Interviewer: The target is a STAS/SEC14 domain-containing protein from unclassified Dokdonia: MIIELNIADDTLGFVYENKIAQDGVNQVKAAIEKKLESHDKINIYLEDDDVDEIEIRAFIDHTFFDISYAKRINRLVIVSNRSWIRRVVRLKDLLMTSDVKAYSSKKRVDALCWVMKK

The starting nanobody, numbered sequentially along its chain, is: DVQLVESGGGLVQPGGSLRLSCAYSGSSSFIYRVDWYRQAPGKERELVAGIPLIGISGADSTNYADSVKGRFTISRDSAKNTVYLQMNSLKPEDTAVYYCNADAIYGGGPLSYWGQGTQVTVSS

Folding the sequences together gives this model.
């Protein structure tokens, strides 16, 4: 299940709950594409809220989507308690022209502050 | 730019129940936590209960003052932008002005906002 957060006009937030699956990834992709119709660049907050299951193909699809849109993303922050997800984020940072950071859920407020900075 | 409106206060007999509401709104701030405080006459404002507005870890980050555990329940309805405080088994000692407080991010930094409060009176 995906929860959309109304963070700011130029900042989309998404929280994956229970499962990271293709239907949730498709909703995130559609929301990002929609926002980019009215904005040149956006910021993105993504959270894995201790999901029980991750469909690996869906996760890969989301990762490639983010990389393919790197020039339209200013800041991307990922919040997850899974260290392997945070390591994937470090690889995304090397491959993207965007600023990319990862935080644990204990640092959620720091992640929000970073992604919303001027 | 954040507005907090408390409602649901009133006069109730000991053992009775009330449900307080905190409706929150704002256009430039992202609210991530709401707390209820109370202040009895001549006393300092004290935390009653708090709930995060993001993530399912809200159960782990929801907290209550010891004096209200088991009697009060905090909950949220994000579709209505409202946090509730269900107060059961009310005692005269619960008489106070109840305030909601929101922690938010504005301009990349944390800010905190207060409502004007709602009176709760527990008396026979």
């Amino acid at each position: 299940m995906i929860i959309e957060l109304n963070i700011a006009d130029d900042t989309l937030g998404f929280v994956y709950e229970n499962k990271i699956a293709q239907d949730g990834v498709n909703q995130v992709k559609a929301a990002i594409e929609k926002k980019l119709e009215s904005h040149d660049k956006i910021n993105i907050y993504l959270e894995d809220d201790d999901v029980d299951e991750i469909e690996i193909r869906a996760f890969i699809d989301h990762t490639f989507f983010d990389i393919s849109y790197a020039k339209r993303i200013n800041r991307l922050v990922i919040v997850s308690n899974r260290s392997w997800i945070r390591r994937v984020v470090r690889l995304k940072d090397l491959l993207m022209t965007s600023d990319v950071k990862a935080y644990s859920s204990k640092k959620r407020v720091d992640a929000l502050c970073w992604v919303m900075k001027k | 730019d954040v507005q907090l409106v408390e409602s649901g206060g009133g006069l109730v007999q000991p053992g009775g129940s009330l449900r307080l509401s905190c409706a929150y709104s704002g256009s430039s701030s992202f609210i991530y936590r709401v707390d209820w405080y109370r202040q009895a006459p001549g006393k300092e404002r004290e935390l009653v209960a708090g709930i995060p507005l993001i993530g399912i870890s809200g159960a782990d980050s929801t907290n209550y003052a010891d004096s209200v555990k088991g009697r009060f329940t905090i909950s949220r309805d994000s579709a209505k932008n409202t946090v509730y405080l269900q107060m059961n088994s009310l005692k005269p000692e619960d008489t106070a002005v109840y305030y909601c407080n929101a922690d938010a991010i504005y301009g990349g930094g944390p800010l905190s906002y207060w409502g004007q409060g709602t009176q709760v009176t527990v008396s026979s």

Designer: All structures and binding effects here are computed predictions, not laboratory measurements.

Interviewer: Does I54V+I105F+G107D+G108M retain less affinity than the starting design?

Designer: Yes, far less is predicted, so the start stands. Originally, I54 in CDR2 rests against the target's L5 and R108, and I105 in CDR3 against its helix residues C113 and M116. Both glycines skim that helix. Larger CDR3 side chains might crowd it, but the variant has no reliable pose to show that.

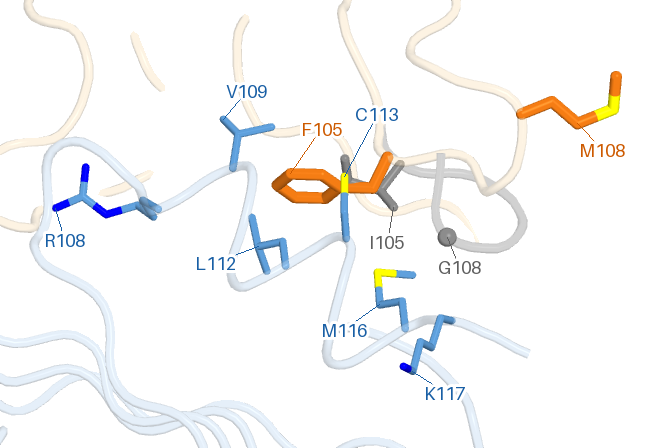
I105F and G108M on the earlier pose near target C113 and M116, with old side chains gray, new ones orange and target residues blue. In every panel, a dashed line is a polar contact in that particular model; a bond that most other predictions lack is treated as absent in the text.

Interviewer: Should Y32F+S57K+I105V+G107Q go forward into affinity maturation?

Designer: Yes, it is predicted to boost binding and becomes the best design so far. F32 in CDR1 and V105 keep their helix contacts, and both add the target's L112. K57 in CDR2 forms a salt bridge with target D52 and a backbone hydrogen bond to D49. Q107 reaches target K118, and the binder's G108 gains a backbone hydrogen bond with M116. Nonpolar groups on the helix and a positive charge by the acidic loop make chemical sense, but no single mutation can take the credit.

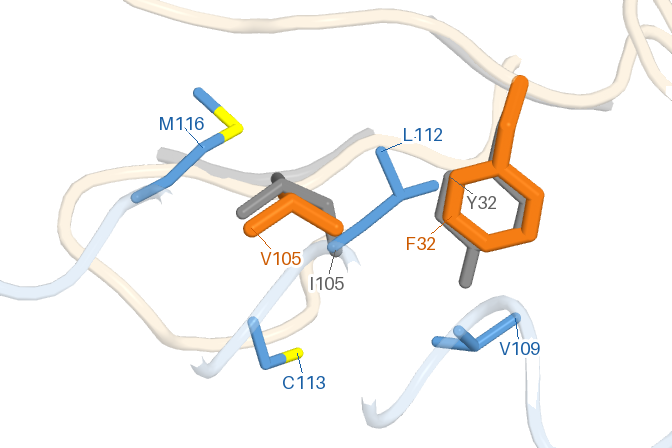
I105V and Y32F with target V109, L112, C113 and M116.

Interviewer: Is S28A+I54L+K57E+G58W worse at binding than the best design so far?

Designer: Yes, far worse by prediction, and it finds no dependable placement. S28 in CDR1 only grazes the target's M116, while I54 provides packing. K57 and G58 both bond through their backbones to target D49, so an acid and a bulky ring there could repel and crowd the acidic loop.

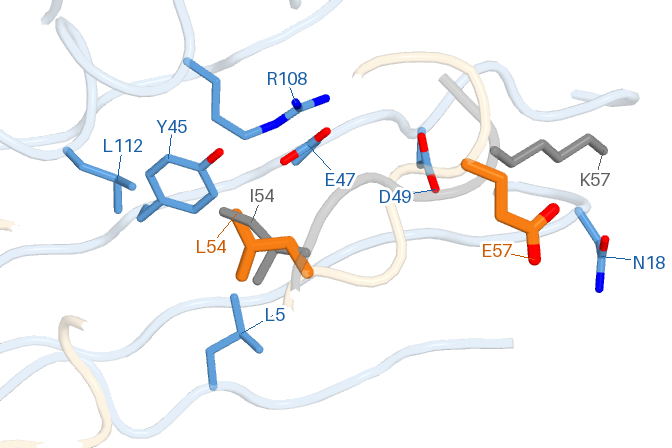
I54L and K57E on the earlier pose near target L5, D49 and R108.

Interviewer: In what direction, if any, would S28Q+G58L+V105K+G109S move binding?

Designer: Sharply downward in the model, which cannot place the binder with confidence. V105K puts a charge where valine meets the target's L112, C113 and M116, and G58L enlarges a residue bonded to its D49. Either could be costly. The binder's S28 and G109 have little contact to lose.

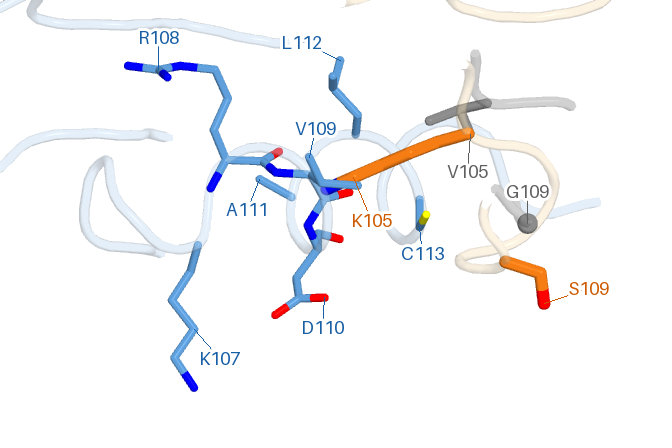
V105K and G109S on the earlier pose near target V109, L112 and C113.

Interviewer: With G55F, is binding tightened or loosened?

Designer: Greatly loosened, by the look of the prediction. This CDR2 glycine lies lightly against the target's E47, D49 and R108, and the ring merely brushes E17 and D49. The binder's I56 picks up target R108 but loses its backbone bond to D49, while I54 loses R108 and F32 loses L112. I infer that the loop needs glycine's small size or flexibility to seat its neighbors.

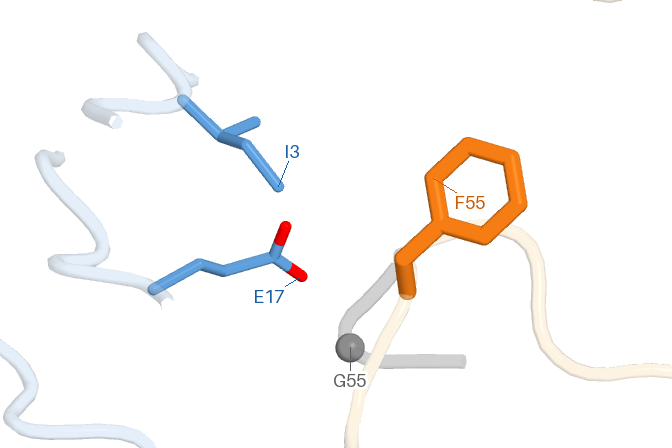
G55F near target I3 and E17, with the old binder laid onto the new pose.

Interviewer: Does G55I+K57R+G58S+Q107G make this a weaker binder?

Designer: Yes, much weaker, as computed. I55 does contact the target's D49 and R108, and R57 keeps the D52 salt bridge while adding a bond to the D50 backbone. But the binder's positions 56 and 58 lose their backbone bonds to D49, G108 loses its bond with M116, and G107 hardly reaches K118. The backbone bonds may be worth more than the added contacts.

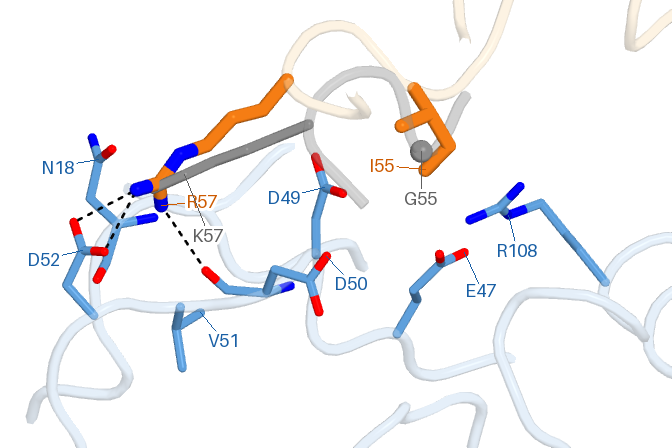
K57R and G55I with target D49, D50, D52 and R108.

Interviewer: Does G109E retain less affinity than the best design so far?

Designer: No, it is predicted to hold more, and it becomes the new best. Like the glycine, this CDR3 glutamate only grazes the target's C113, but the neighboring P110 now settles against that cysteine. The benefit may be indirect, with a less flexible residue positioning the proline.

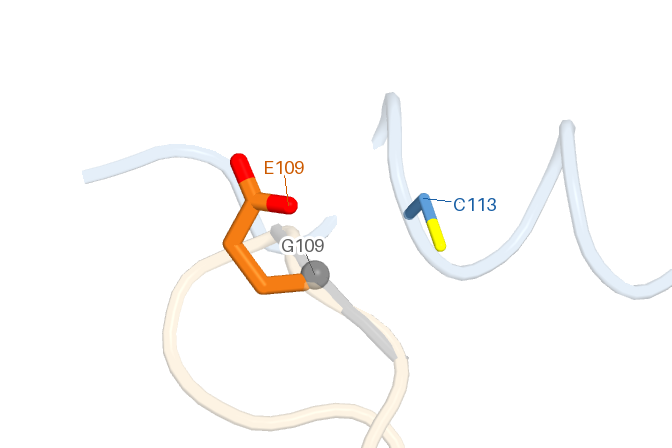
G109E beside target C113.

Interviewer: Should F30W be carried into affinity maturation?

Designer: No, it seems to undermine binding in the model. F30 in CDR1 spans the target's strand residues L5 and I7 and helix residues L112 and M116. Tryptophan touches the same four, and the binder's I54 even gains target V15, so the contacts don't explain the loss. The larger ring may simply fit less comfortably.

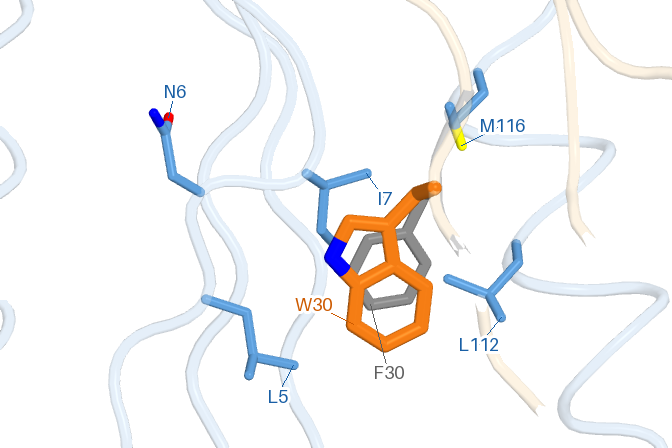
F30W among target L5, I7, L112 and M116.

Interviewer: Is F30T+F32W+I54Y+G108M worse at binding?

Designer: Yes, it is predicted to be far worse, with no trustworthy pose. The binder's F30, F32 and I54 all meet target L112, and this shrinks one while enlarging the other two. It also replaces the glycine bonded to target M116. The nonpolar cluster may be disrupted, but I can't single out a cause.

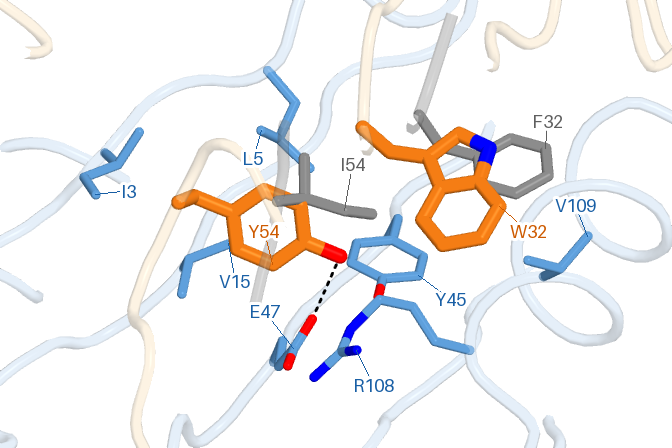
I54Y and F32W near target L5, R108 and V109.

Interviewer: Which way, if at all, would F30Y+K57S+V105I+Q107G move binding?

Designer: Downward, according to the prediction. Y30 trades the target's L5 for N6, and F32 loses L112. S57 hydrogen-bonds to target D49 and D50 but gives up the D52 salt bridge. G107 largely lets go of K118, while I105 keeps valine's partners. A hydroxyl may sit poorly in the nonpolar site at binder position 30, though that change isn't isolated.

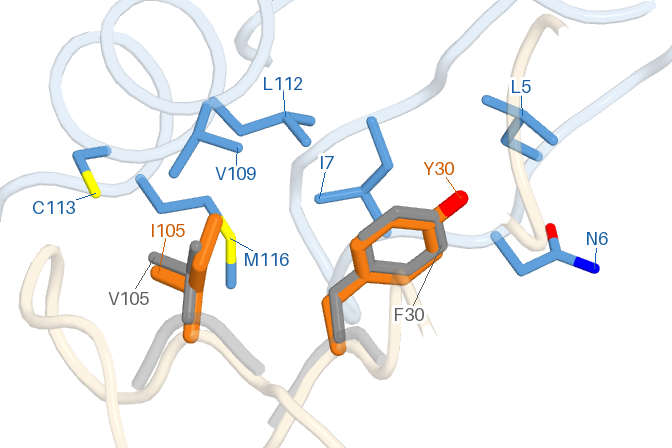
F30Y and V105I with target L5, N6, I7, L112 and M116.

Interviewer: Does K57S alone tighten or loosen binding?

Designer: Seemingly neither, in the model, so K57 stays. Serine loses the contacts with target D50 and D52, but keeps the backbone bond to D49 and adds another hydrogen bond to it. The salt bridge therefore looks dispensable, and the previous round's loss probably involves the other mutations.

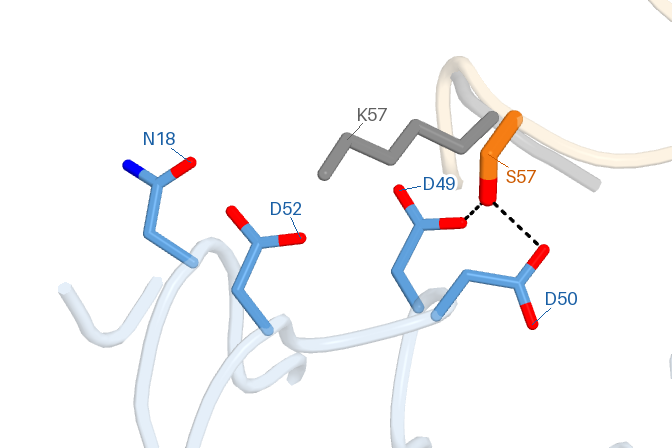
K57S beside target D49, D50 and D52.

Interviewer: Would I54V make this a weaker binder?

Designer: Not weaker, just about equivalent by prediction, and I54 remains. Valine is one carbon shorter and loses the target's L112 while keeping L5 and R108. That extra reach appears to matter little, which also makes I54V an unlikely sole cause of the first round's drop.

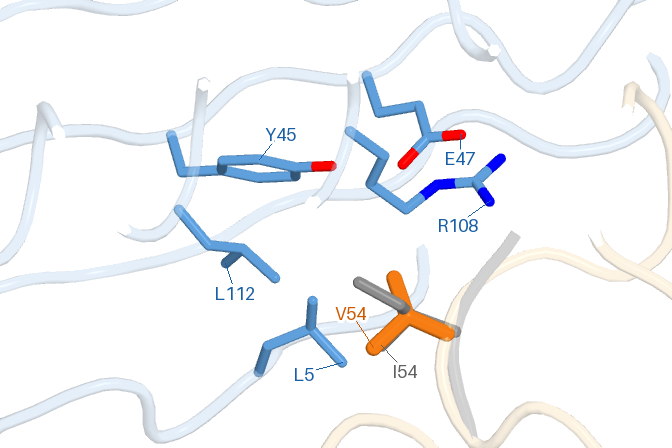
I54V with target L5, R108 and L112.

Interviewer: Does F30V+G55S+I56A+A59F retain less affinity than the best design so far?

Designer: Yes, far less is expected. V30 keeps the target's I7 and L112 but misses L5 and M116, while F32 loses L112 and I54 loses L5. In CDR2, S55 hydrogen-bonds to target D49, yet positions 56 and 57 lose their backbone bonds to it. F59 meets target S105 where alanine meets K106. Both the nonpolar cluster and the hold on the acidic loop appear to erode.

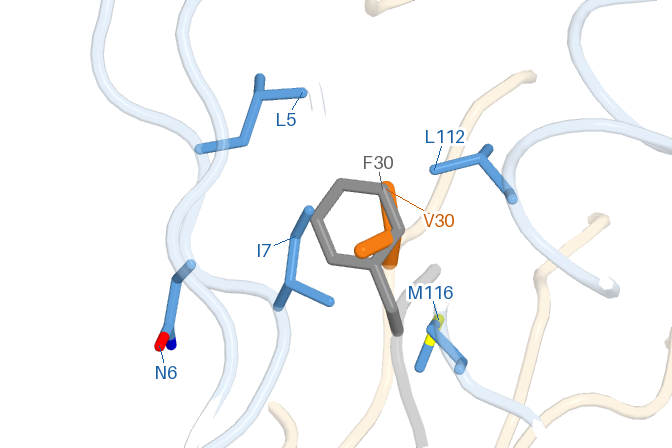
F30V among target L5, I7, L112 and M116.

Interviewer: Should S28F+F32Q+G58N+V105M go into affinity maturation?

Designer: No, it is predicted to undermine binding severely, and no convincing complex emerges. F32Q puts a polar group where the ring covers the target's V109 and L112, and V105M lengthens another helix contact. G58N alters a residue bonded to target D49, and S28F adds bulk near M116. Any of these could contribute.

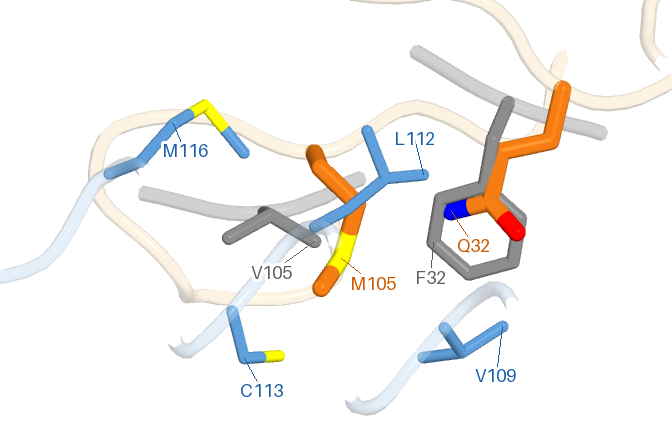
V105M and F32Q near target V109, L112, C113 and M116.

Interviewer: Is F30L+G55K+K57I+Q107L worse at binding than the best design so far?

Designer: Yes, far worse in the model, which leaves its position uncertain. It removes the ring spanning the target's strand and helix, and changes the binder residues facing D52 and K118. It also replaces G55, a plausible culprit given the G55F result.

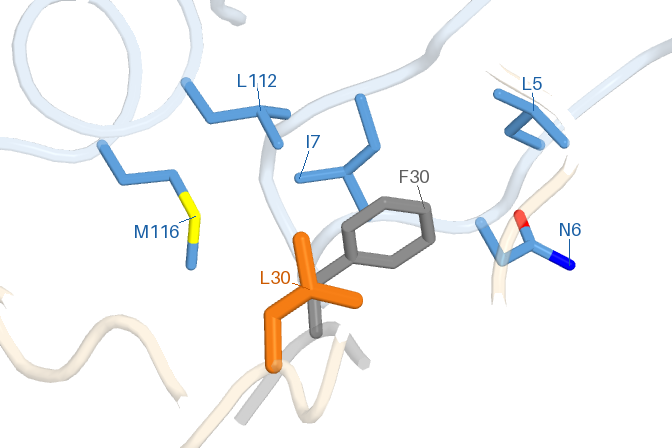
F30L near target L5, I7, L112 and M116.

Interviewer: In what direction, if any, would I56F+K57Q+E109Y+P110G move binding?

Designer: Steeply downward, by prediction. F56 keeps the backbone bond to target D49, adds one to E17, and lies against I3 and E17. Q57 keeps its D49 bond but loses D50 and D52. Y109 hardly contacts the target's C113, and G110 gives up the proline's packing there. A looser CDR3 may outweigh the gains, though the contacts alone don't account for so large a drop.

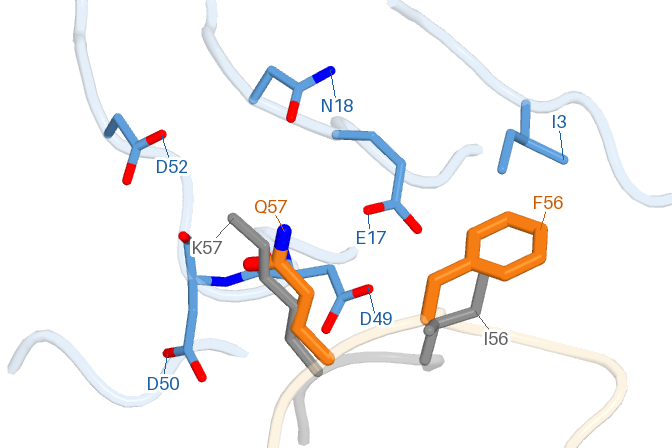
K57Q and I56F with target I3, E17, D49 and D52.

Interviewer: Which design is best overall?

Designer: The one carrying Y32F+S57K+I105V+G107Q+G109E. It is predicted to bind far better than the start, with moderate confidence in its interface: DVQLVESGGGLVQPGGSLRLSCAYSGSSSFIFRVDWYRQAPGKERELVAGIPLIGIKGADSTNYADSVKGRFTISRDSAKNTVYLQMNSLKPEDTAVYYCNADAVYQGEPLSYWGQGTQVTVSS

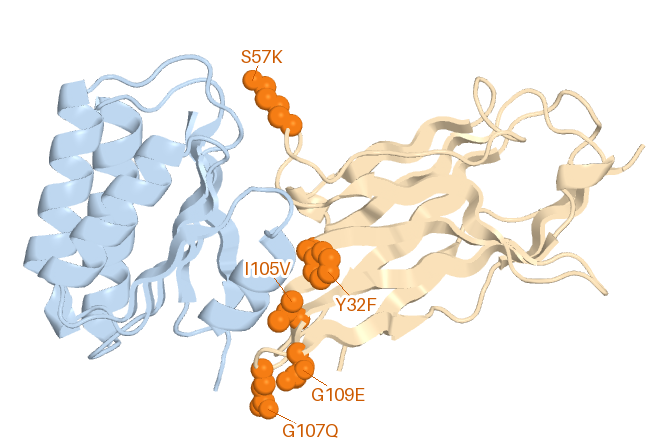
The final complex, with the target pale blue, the binder pale orange and side chains that differ from the start as orange spheres.

Interviewer: What does this target want from a binder?

Designer: The predictions favor well-fitted nonpolar side chains over its L5, I7, V109, L112, C113 and M116. On the binder, that means phenylalanine at 30 and 32, isoleucine or valine at 54, and a compact residue such as valine at 105. In CDR3, they favor E109 beside P110, with Q107 against target K118 and G108 bonded to M116.

At the target's acidic loop, they favor backbone hydrogen bonds from binder positions 56 to 58 to D49, with either lysine or serine at 57. They argue against tryptophan at 30 and a bulky residue at 55, even where new contacts appear. Replacing the binder's G58 or G108, or putting polar groups at 32 or 105, also looks risky, though those mutations appear only in combinations.